Client: How does a binder grip a site that is largely aromatic rings, with polar and charged groups scattered among them? My target is a glutaredoxin domain-containing protein from Acytosteliales.

Target sequence: MSNNNNNNINRPILQERSKHAVDLTNNYFPEVINEVEQNIKEHDVVVVGMAYNPFVKNIRKELTDAGVPFKYLEYGSYFSAWDKRLAIKMWSGYPTFPQVFKSGELLGGYDVASASIKDGSFKNSTPESSSK

Starting design, a 93-residue minibinder: SKLKINLRRQRIGLKMARKDLKKDSDEYKEIKLVLEIIEVMLERLNKGESMKDVLKEMIDYIESLKSDSDMVKDFLKFLKDKLKEAEESEENQ

Predicted structure:
Amino acid sequence: MSNNNNNNINRPILQERSKHAVDLTNNYFPEVINEVEQNIKEHDVVVVGMAYNPFVKNIRKELTDAGVPFKYLEYGSYFSAWDKRLAIKMWSGYPTFPQVFKSGELLGGYDVASASIKDGSFKNSTPESSSK
Amino acid sequence: SKLKINLRRQRIGLKMARKDLKKDSDEYKEIKLVLEIIEVMLERLNKGESMKDVLKEMIDYIESLKSDSDMVKDFLKFLKDKLKEAEESEENQ
Repeated sequence: MSNNNNNNINRPILQERSKHAVDLTNNYFPEVINEVEQNIKEHDVVVVGMAYNPFVKNIRKELTDAGVPFKYLEYGSYFSAWDKRLAIKMWSGYPTFPQVFKSGELLGGYDVASASIKDGSFKNSTPESSSK
Repeated sequence: SKLKINLRRQRIGLKMARKDLKKDSDEYKEIKLVLEIIEVMLERLNKGESMKDVLKEMIDYIESLKSDSDMVKDFLKFLKDKLKEAEESEENQ
């Protein structure tokens, strides 16, 4: 059986969803998503993570060592709050933790953020826009 | 009971975290230990052993290790919470 393989080169994003499916997604832990969105508006750098994750621990240390101010948001551990972390992954489209945000943009995880610290990108970033 | 579902989810997350770690790191060793316990638990539960018996025995085993790992202690708390839930469900039936 052949599959419709234009999608094997690029992972497609599903466009055709029922109102029910969209509503379920929009109502899945909205308080968690609102908290993350509020923090990425209030802080130039936000790290979203979980307890005991080695990459979350490492990026927090690297940001601190580089003198980069950041907000850390922690949602459970390997043994708790799996559902809240699922909601965050569904919202951001990023499948792992940490999720590092700079000026409201999801940069990625540990590797991308660590590289950005080392190449100086965090120093040259434009402050997020002020609201009226 | 949702114990097997939770253990499978934990297994996935821990295997992903371990994948990029150095094998001699403390983090790798802690994850490896928890994963080994999860695999034993899933095997015994899939064979039909009592959830309460599996939980009690694994809790006793983990306590005997006297681990200082915060991760191992948090896993132990998860197991104890699941045992309490199982005991409360039987009392209410």

Consultant: It has to cover the rings without stranding the polar groups. The target presents Y52, N53, S77, Y78, F79 and T96 on loops, and P54, F55, K57, W82 and D83 on helices. The binder faces them with helices 1, 2 and 4. Every structure and outcome here is computed, so real binding may differ.

Client: Each step mutates the parent, the best binder so far. Sort the first as stronger, weaker or unchanged: G to K at position 13, F to W at position 75 and F to I at position 78.

Consultant: Much weaker, by prediction. In helix 1, G13 only grazes the target's Y78, and the lysine lands near a like charge, the target's K89. Both new helix 4 residues still meet the target's F79, but the binder's D74 loses that ring and its hydrogen bond to the target's S77. Repulsion and altered packing could both contribute.

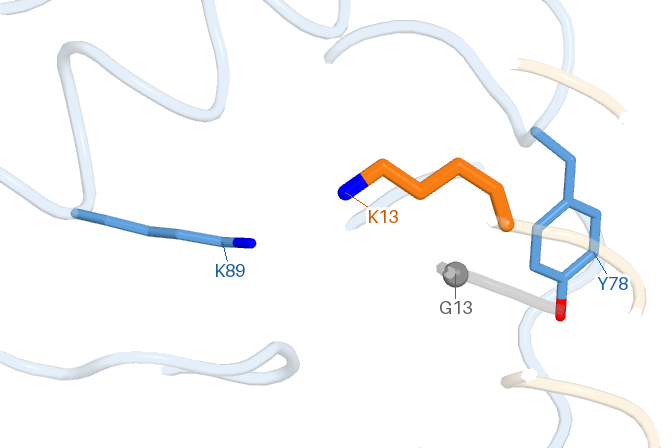
G to K at position 13 near the target's Y78 and K89, with the old side chain gray, the new one orange and target residues blue. In every panel, a dashed line is a polar contact in that particular model; the text goes by what most predictions agree on, which may be fewer bonds.

Client: What is D to E at position 74 likely to do to binding?

Consultant: Likely very little. The helix 4 aspartate lies against the target's Y52 and F79 and hydrogen bonds to S77. Glutamate keeps all that and adds a hydrogen bond to Y52, with no clear benefit, so the parent stays.

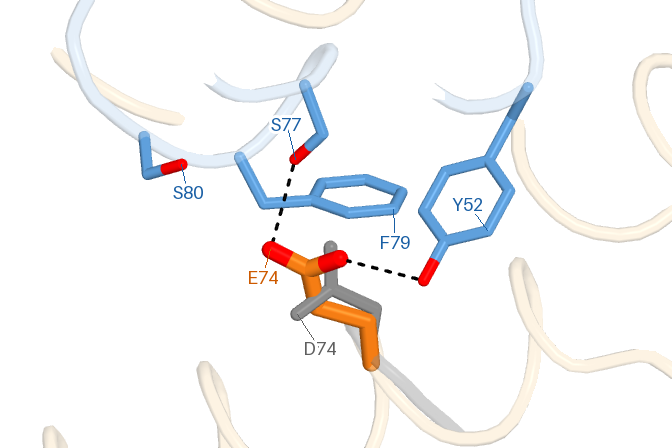
D to E at position 74, with the target's Y52, S77, F79 and S80.

Client: Rate R to G at position 9, Q to F at position 10 and L to W at position 14: helps, hurts or neutral?

Consultant: The set is predicted to hurt badly. These helix 1 residues normally cover the target's W82, F79 and Y78, and the mutant cannot be placed reliably. Glycine may loosen the helix and the new rings may crowd the site, but their effects are inseparable here.

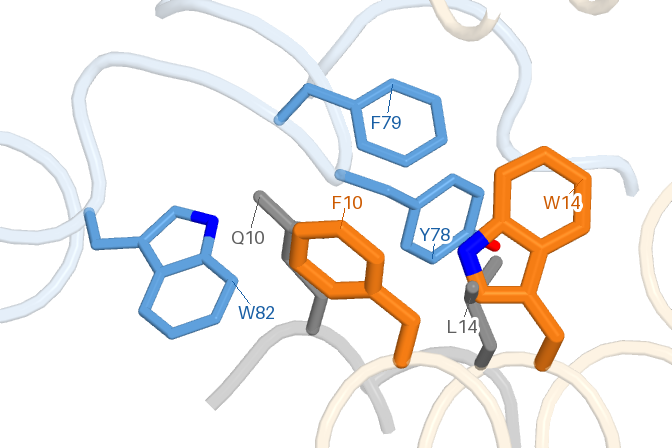
Q to F at position 10 and L to W at position 14, with the target's Y78, F79 and W82.

Client: Do E to L at position 27, V to A at position 34 and F to W at position 75 leave affinity intact?

Consultant: No, predicted affinity drops. In helix 2, leucine gives up a salt bridge to the target's K57 and only brushes Y52, while alanine loses steady contact with F79. The tryptophan still reaches F79. The missing charge pair is a plausible cause, though untested alone.

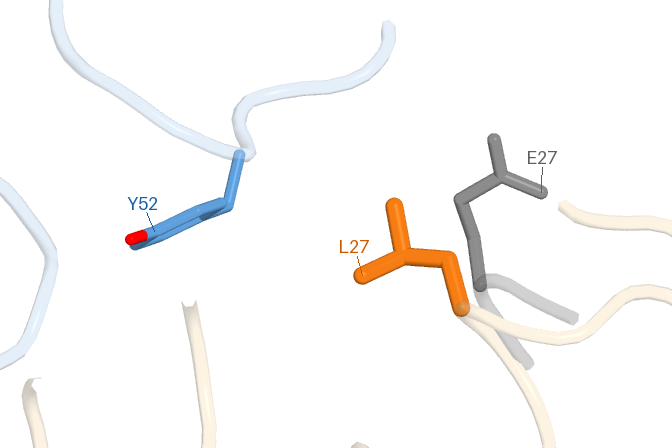
E to L at position 27 near the target's Y52, with the old binder overlaid on the new pose.

Client: Consider M to E at position 71. Does it raise, lower or preserve binding?

Consultant: It lowers predicted binding sharply. This helix 4 methionine rests on the target's Y52 and F79, and glutamate leaves the docking uncertain. Burying a carboxylate between those rings probably costs too much lost hydration.

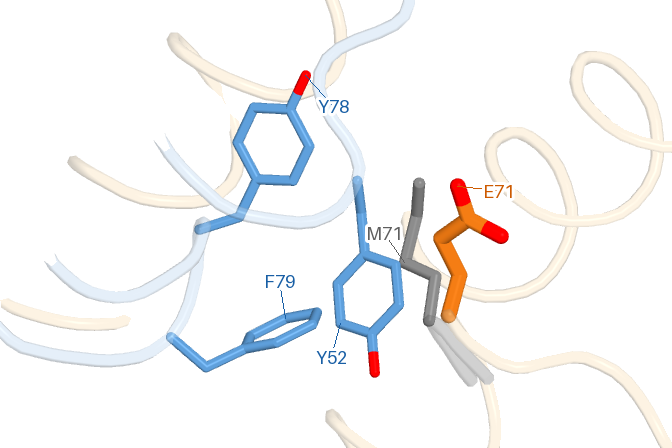
M to E at position 71, with the target's Y52, Y78 and F79.

Client: What do L to P at position 14, D to N at position 20 and M to F at position 71 do to the complex's strength?

Consultant: They are expected to weaken it. Proline keeps the target's Y78 but loses F79, and may distort helix 1. Asparagine stays on the target's F55, as aspartate does, and phenylalanine adds Y78 to methionine's contacts. I suspect the proline, without proof.

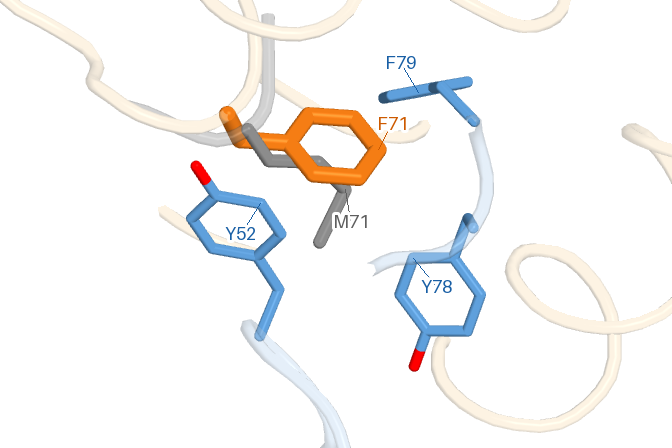
M to F at position 71, with the target's Y52, Y78 and F79.

Client: Where does A to M at position 17 belong: stronger, weaker or no change?

Consultant: Essentially no predicted change. The helix 1 alanine touches the target's Y78, and methionine also reaches P54 and F55. There is apparently room here, but greasy bulk earns little.

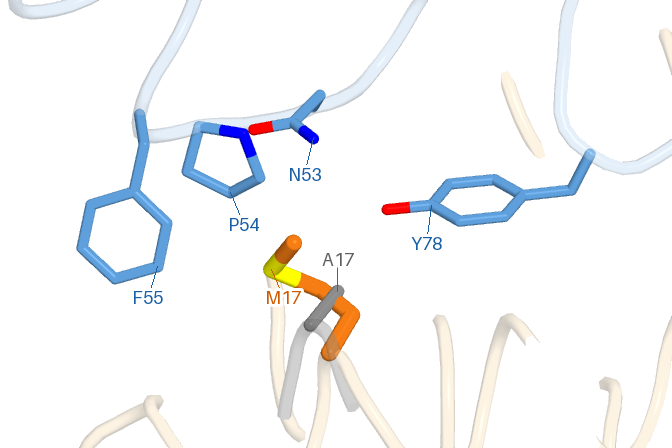
A to M at position 17, with the target's N53, P54, F55 and Y78.

Client: What is the likely effect of V to A at position 34 alone?

Consultant: Likely next to none. Valine sits against the target's F79 and alanine hardly reaches it, so this contact seems dispensable. That points toward the other mutations in the earlier set containing it.

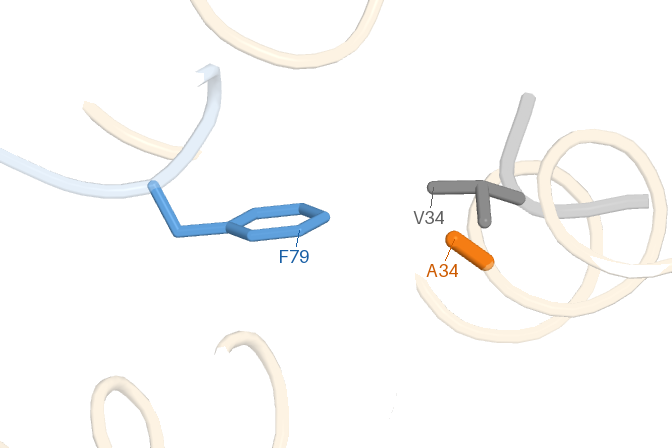
V to A at position 34, beside the target's F79.

Client: Does L to Y at position 14 help, hurt or do neither?

Consultant: It hurts greatly in the prediction. Leucine nestles against the target's Y78 and F79, whereas tyrosine yields no dependable binding arrangement. A rigid ring may simply not fit, which would also be consistent with the earlier tryptophan.

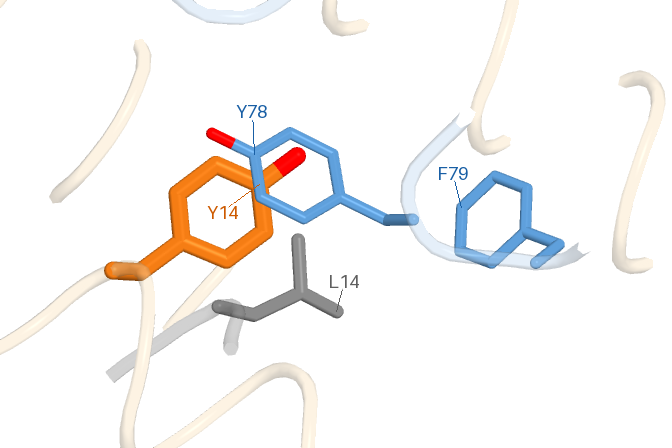
L to Y at position 14, with the target's Y78 and F79.

Client: Does affinity survive R to E at position 9, E to L at position 27 and D to P at position 74?

Consultant: No, predicted affinity falls steeply, and the binder's placement is uncertain. The mutations replace the arginine on the target's W82, the glutamate paired with K57 and the aspartate bonded to S77. Proline may also disturb helix 4. No single one can be blamed.

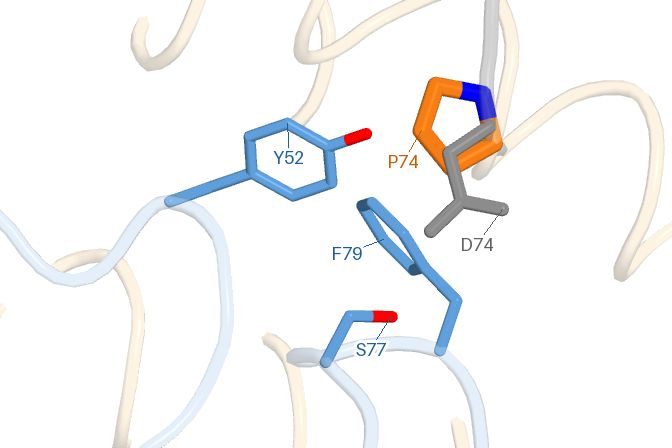
D to P at position 74, with the target's Y52, S77 and F79.

Client: Take G to K at position 13 by itself. Is binding raised, lowered or preserved?

Consultant: Lowered, in the model, though less than in the opening step. Lysine makes fuller contact with the target's Y78 than glycine does, so the contacts don't explain the loss. Perhaps this spot needs a small residue.

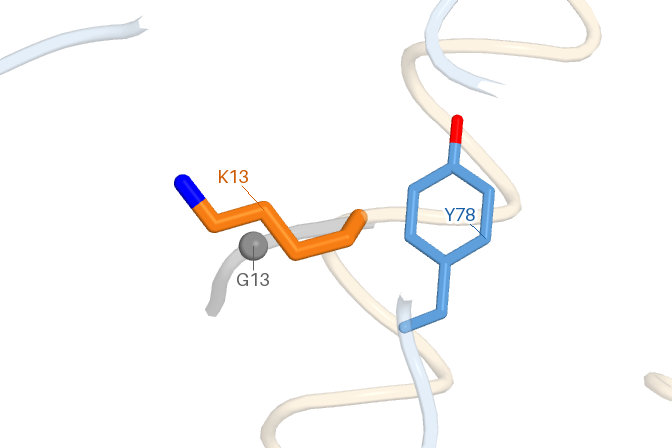
G to K at position 13, beside the target's Y78.

Client: How does L to T at position 14 affect the strength of the complex?

Consultant: It is predicted to weaken it greatly. The shorter, more polar threonine only skims the target's Y78 and F79. With the proline and aromatic variants, this suggests that leucine's particular size and shape matter.

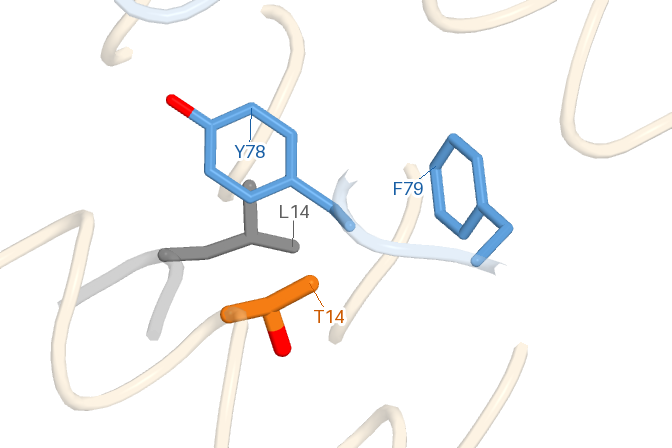
L to T at position 14, with the target's Y78 and F79.

Client: Classify A to D at position 17: stronger, weaker or unchanged?

Consultant: A stronger binder, by prediction, and it becomes the parent. Aspartate keeps alanine's contact with the target's Y78, adds F55, and hydrogen bonds to N53 and Y78. The binder's L21 also gains F55, and its M71 gains Y78. Since methionine adds packing here to no effect, the hydrogen bonds probably make the difference.

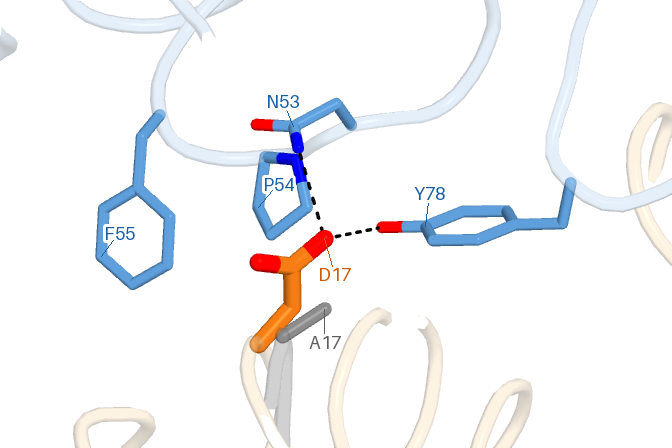
A to D at position 17, with the target's N53, P54, F55 and Y78.

Client: What is E to D at position 27 likely to do?

Consultant: Likely enhance binding, so it carries forward with D17. Both acids touch the target's P54 and form a salt bridge with K57, leaving the gain unexplained by contacts. The shorter chain may lose less freedom on pairing.

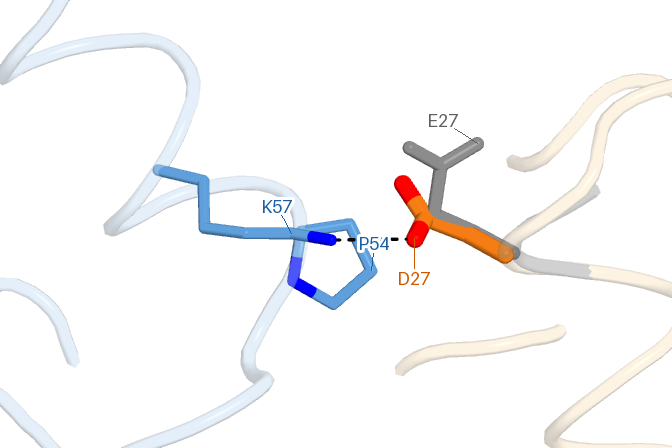
E to D at position 27, with the target's P54 and K57.

Client: Rate Q to S at position 10, D to K at position 20 and D to P at position 70.

Consultant: They help, in the model, and all join the parent. Serine keeps glutamine's contact with the target's F79 and adds a hydrogen bond to the Y78 backbone. Lysine stays on the target's F55, and proline in helix 4 stays on Y52.

Elsewhere, the binder's R9 gains a salt bridge to the target's D83, N6 meets W82 and L14 regains F79, while M71 slips off that ring. Helix 1 may be seating better, but the credit belongs to the set.

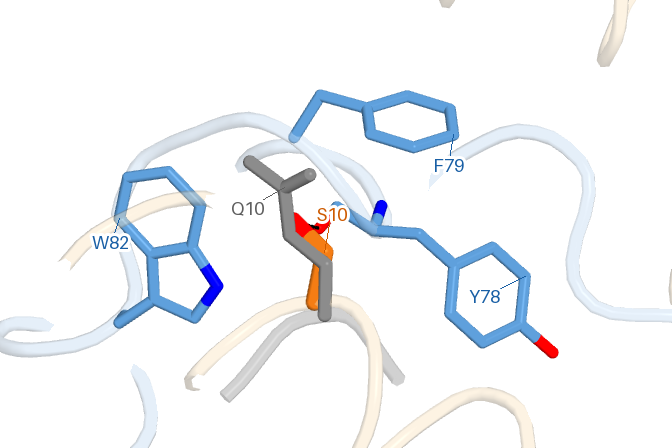
Q to S at position 10, with the target's Y78, F79 and W82.

Client: Does F to Y at the binder's position 78 leave affinity intact?

Consultant: Yes, predicted affinity is about the same. Either ring lies against the target's F79, although the binder's D74 loses touch with it. The hydroxyl finds no target partner, and the parent keeps phenylalanine.

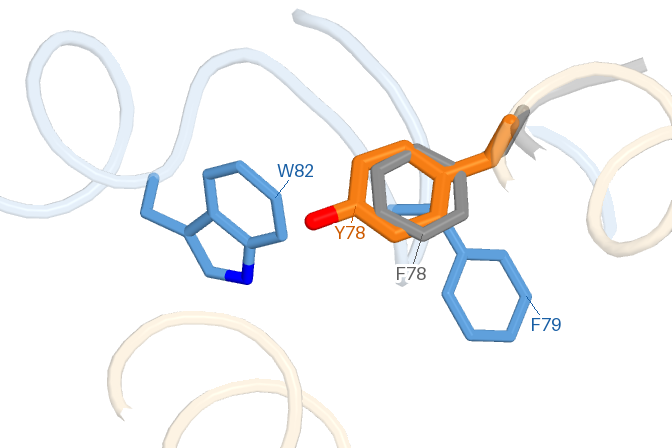
F to Y at binder position 78, with the target's F79 and W82.

Client: Consider D to K at position 17. Does binding rise, fall or hold?

Consultant: It is expected to fall sharply. Lysine lies along the target's N53, F55 and Y78 and bonds to the F97 backbone, but loses aspartate's hydrogen bonds to N53 and Y78. The position seems to reward a short acceptor over a long, positive donor.

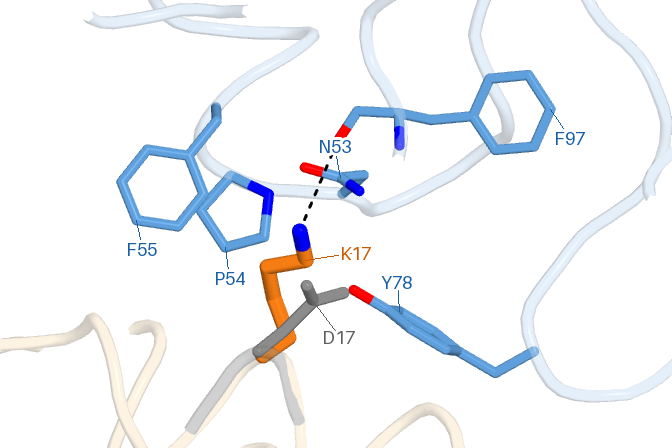
D to K at position 17, with the target's N53, P54, F55, Y78 and F97.

Client: Which design comes out best overall?

Consultant: The parent carrying S10, D17, K20, D27 and P70. It is predicted to bind far better than the start, with a confidently modelled interface.

Final design: SKLKINLRRSRIGLKMDRKKLKKDSDDYKEIKLVLEIIEVMLERLNKGESMKDVLKEMIDYIESLKSDSPMVKDFLKFLKDKLKEAEESEENQ

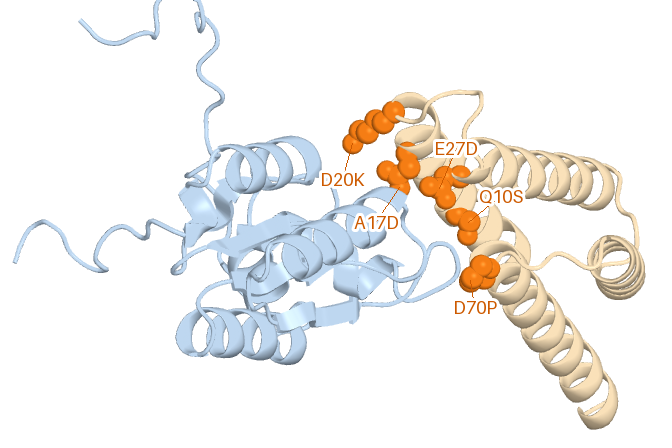
The final complex, with the target pale blue, the binder pale orange and side chains that differ from the start as orange spheres.

Client: So what does this target want from a binder?

Consultant: The predictions favor nonpolar cover for its Y52, Y78 and F79: leucine at binder position 14, methionine at 71, and aromatic rings at 75 and 78. Around that core they favor well-placed polar groups: aspartate at 17 for the target's N53 and Y78, aspartate at 27 for K57, and either acid at 74 for S77. Serine at 10, lysine at 20 and proline at 70 are supported only together, with the binder's R9 then reaching the target's D83 as well as W82.

They argue against rings, threonine or possibly proline at binder position 14, glutamate at 71, and lysine at 13 or 17. Extra contact alone brings little predicted benefit unless its shape and chemistry suit the spot.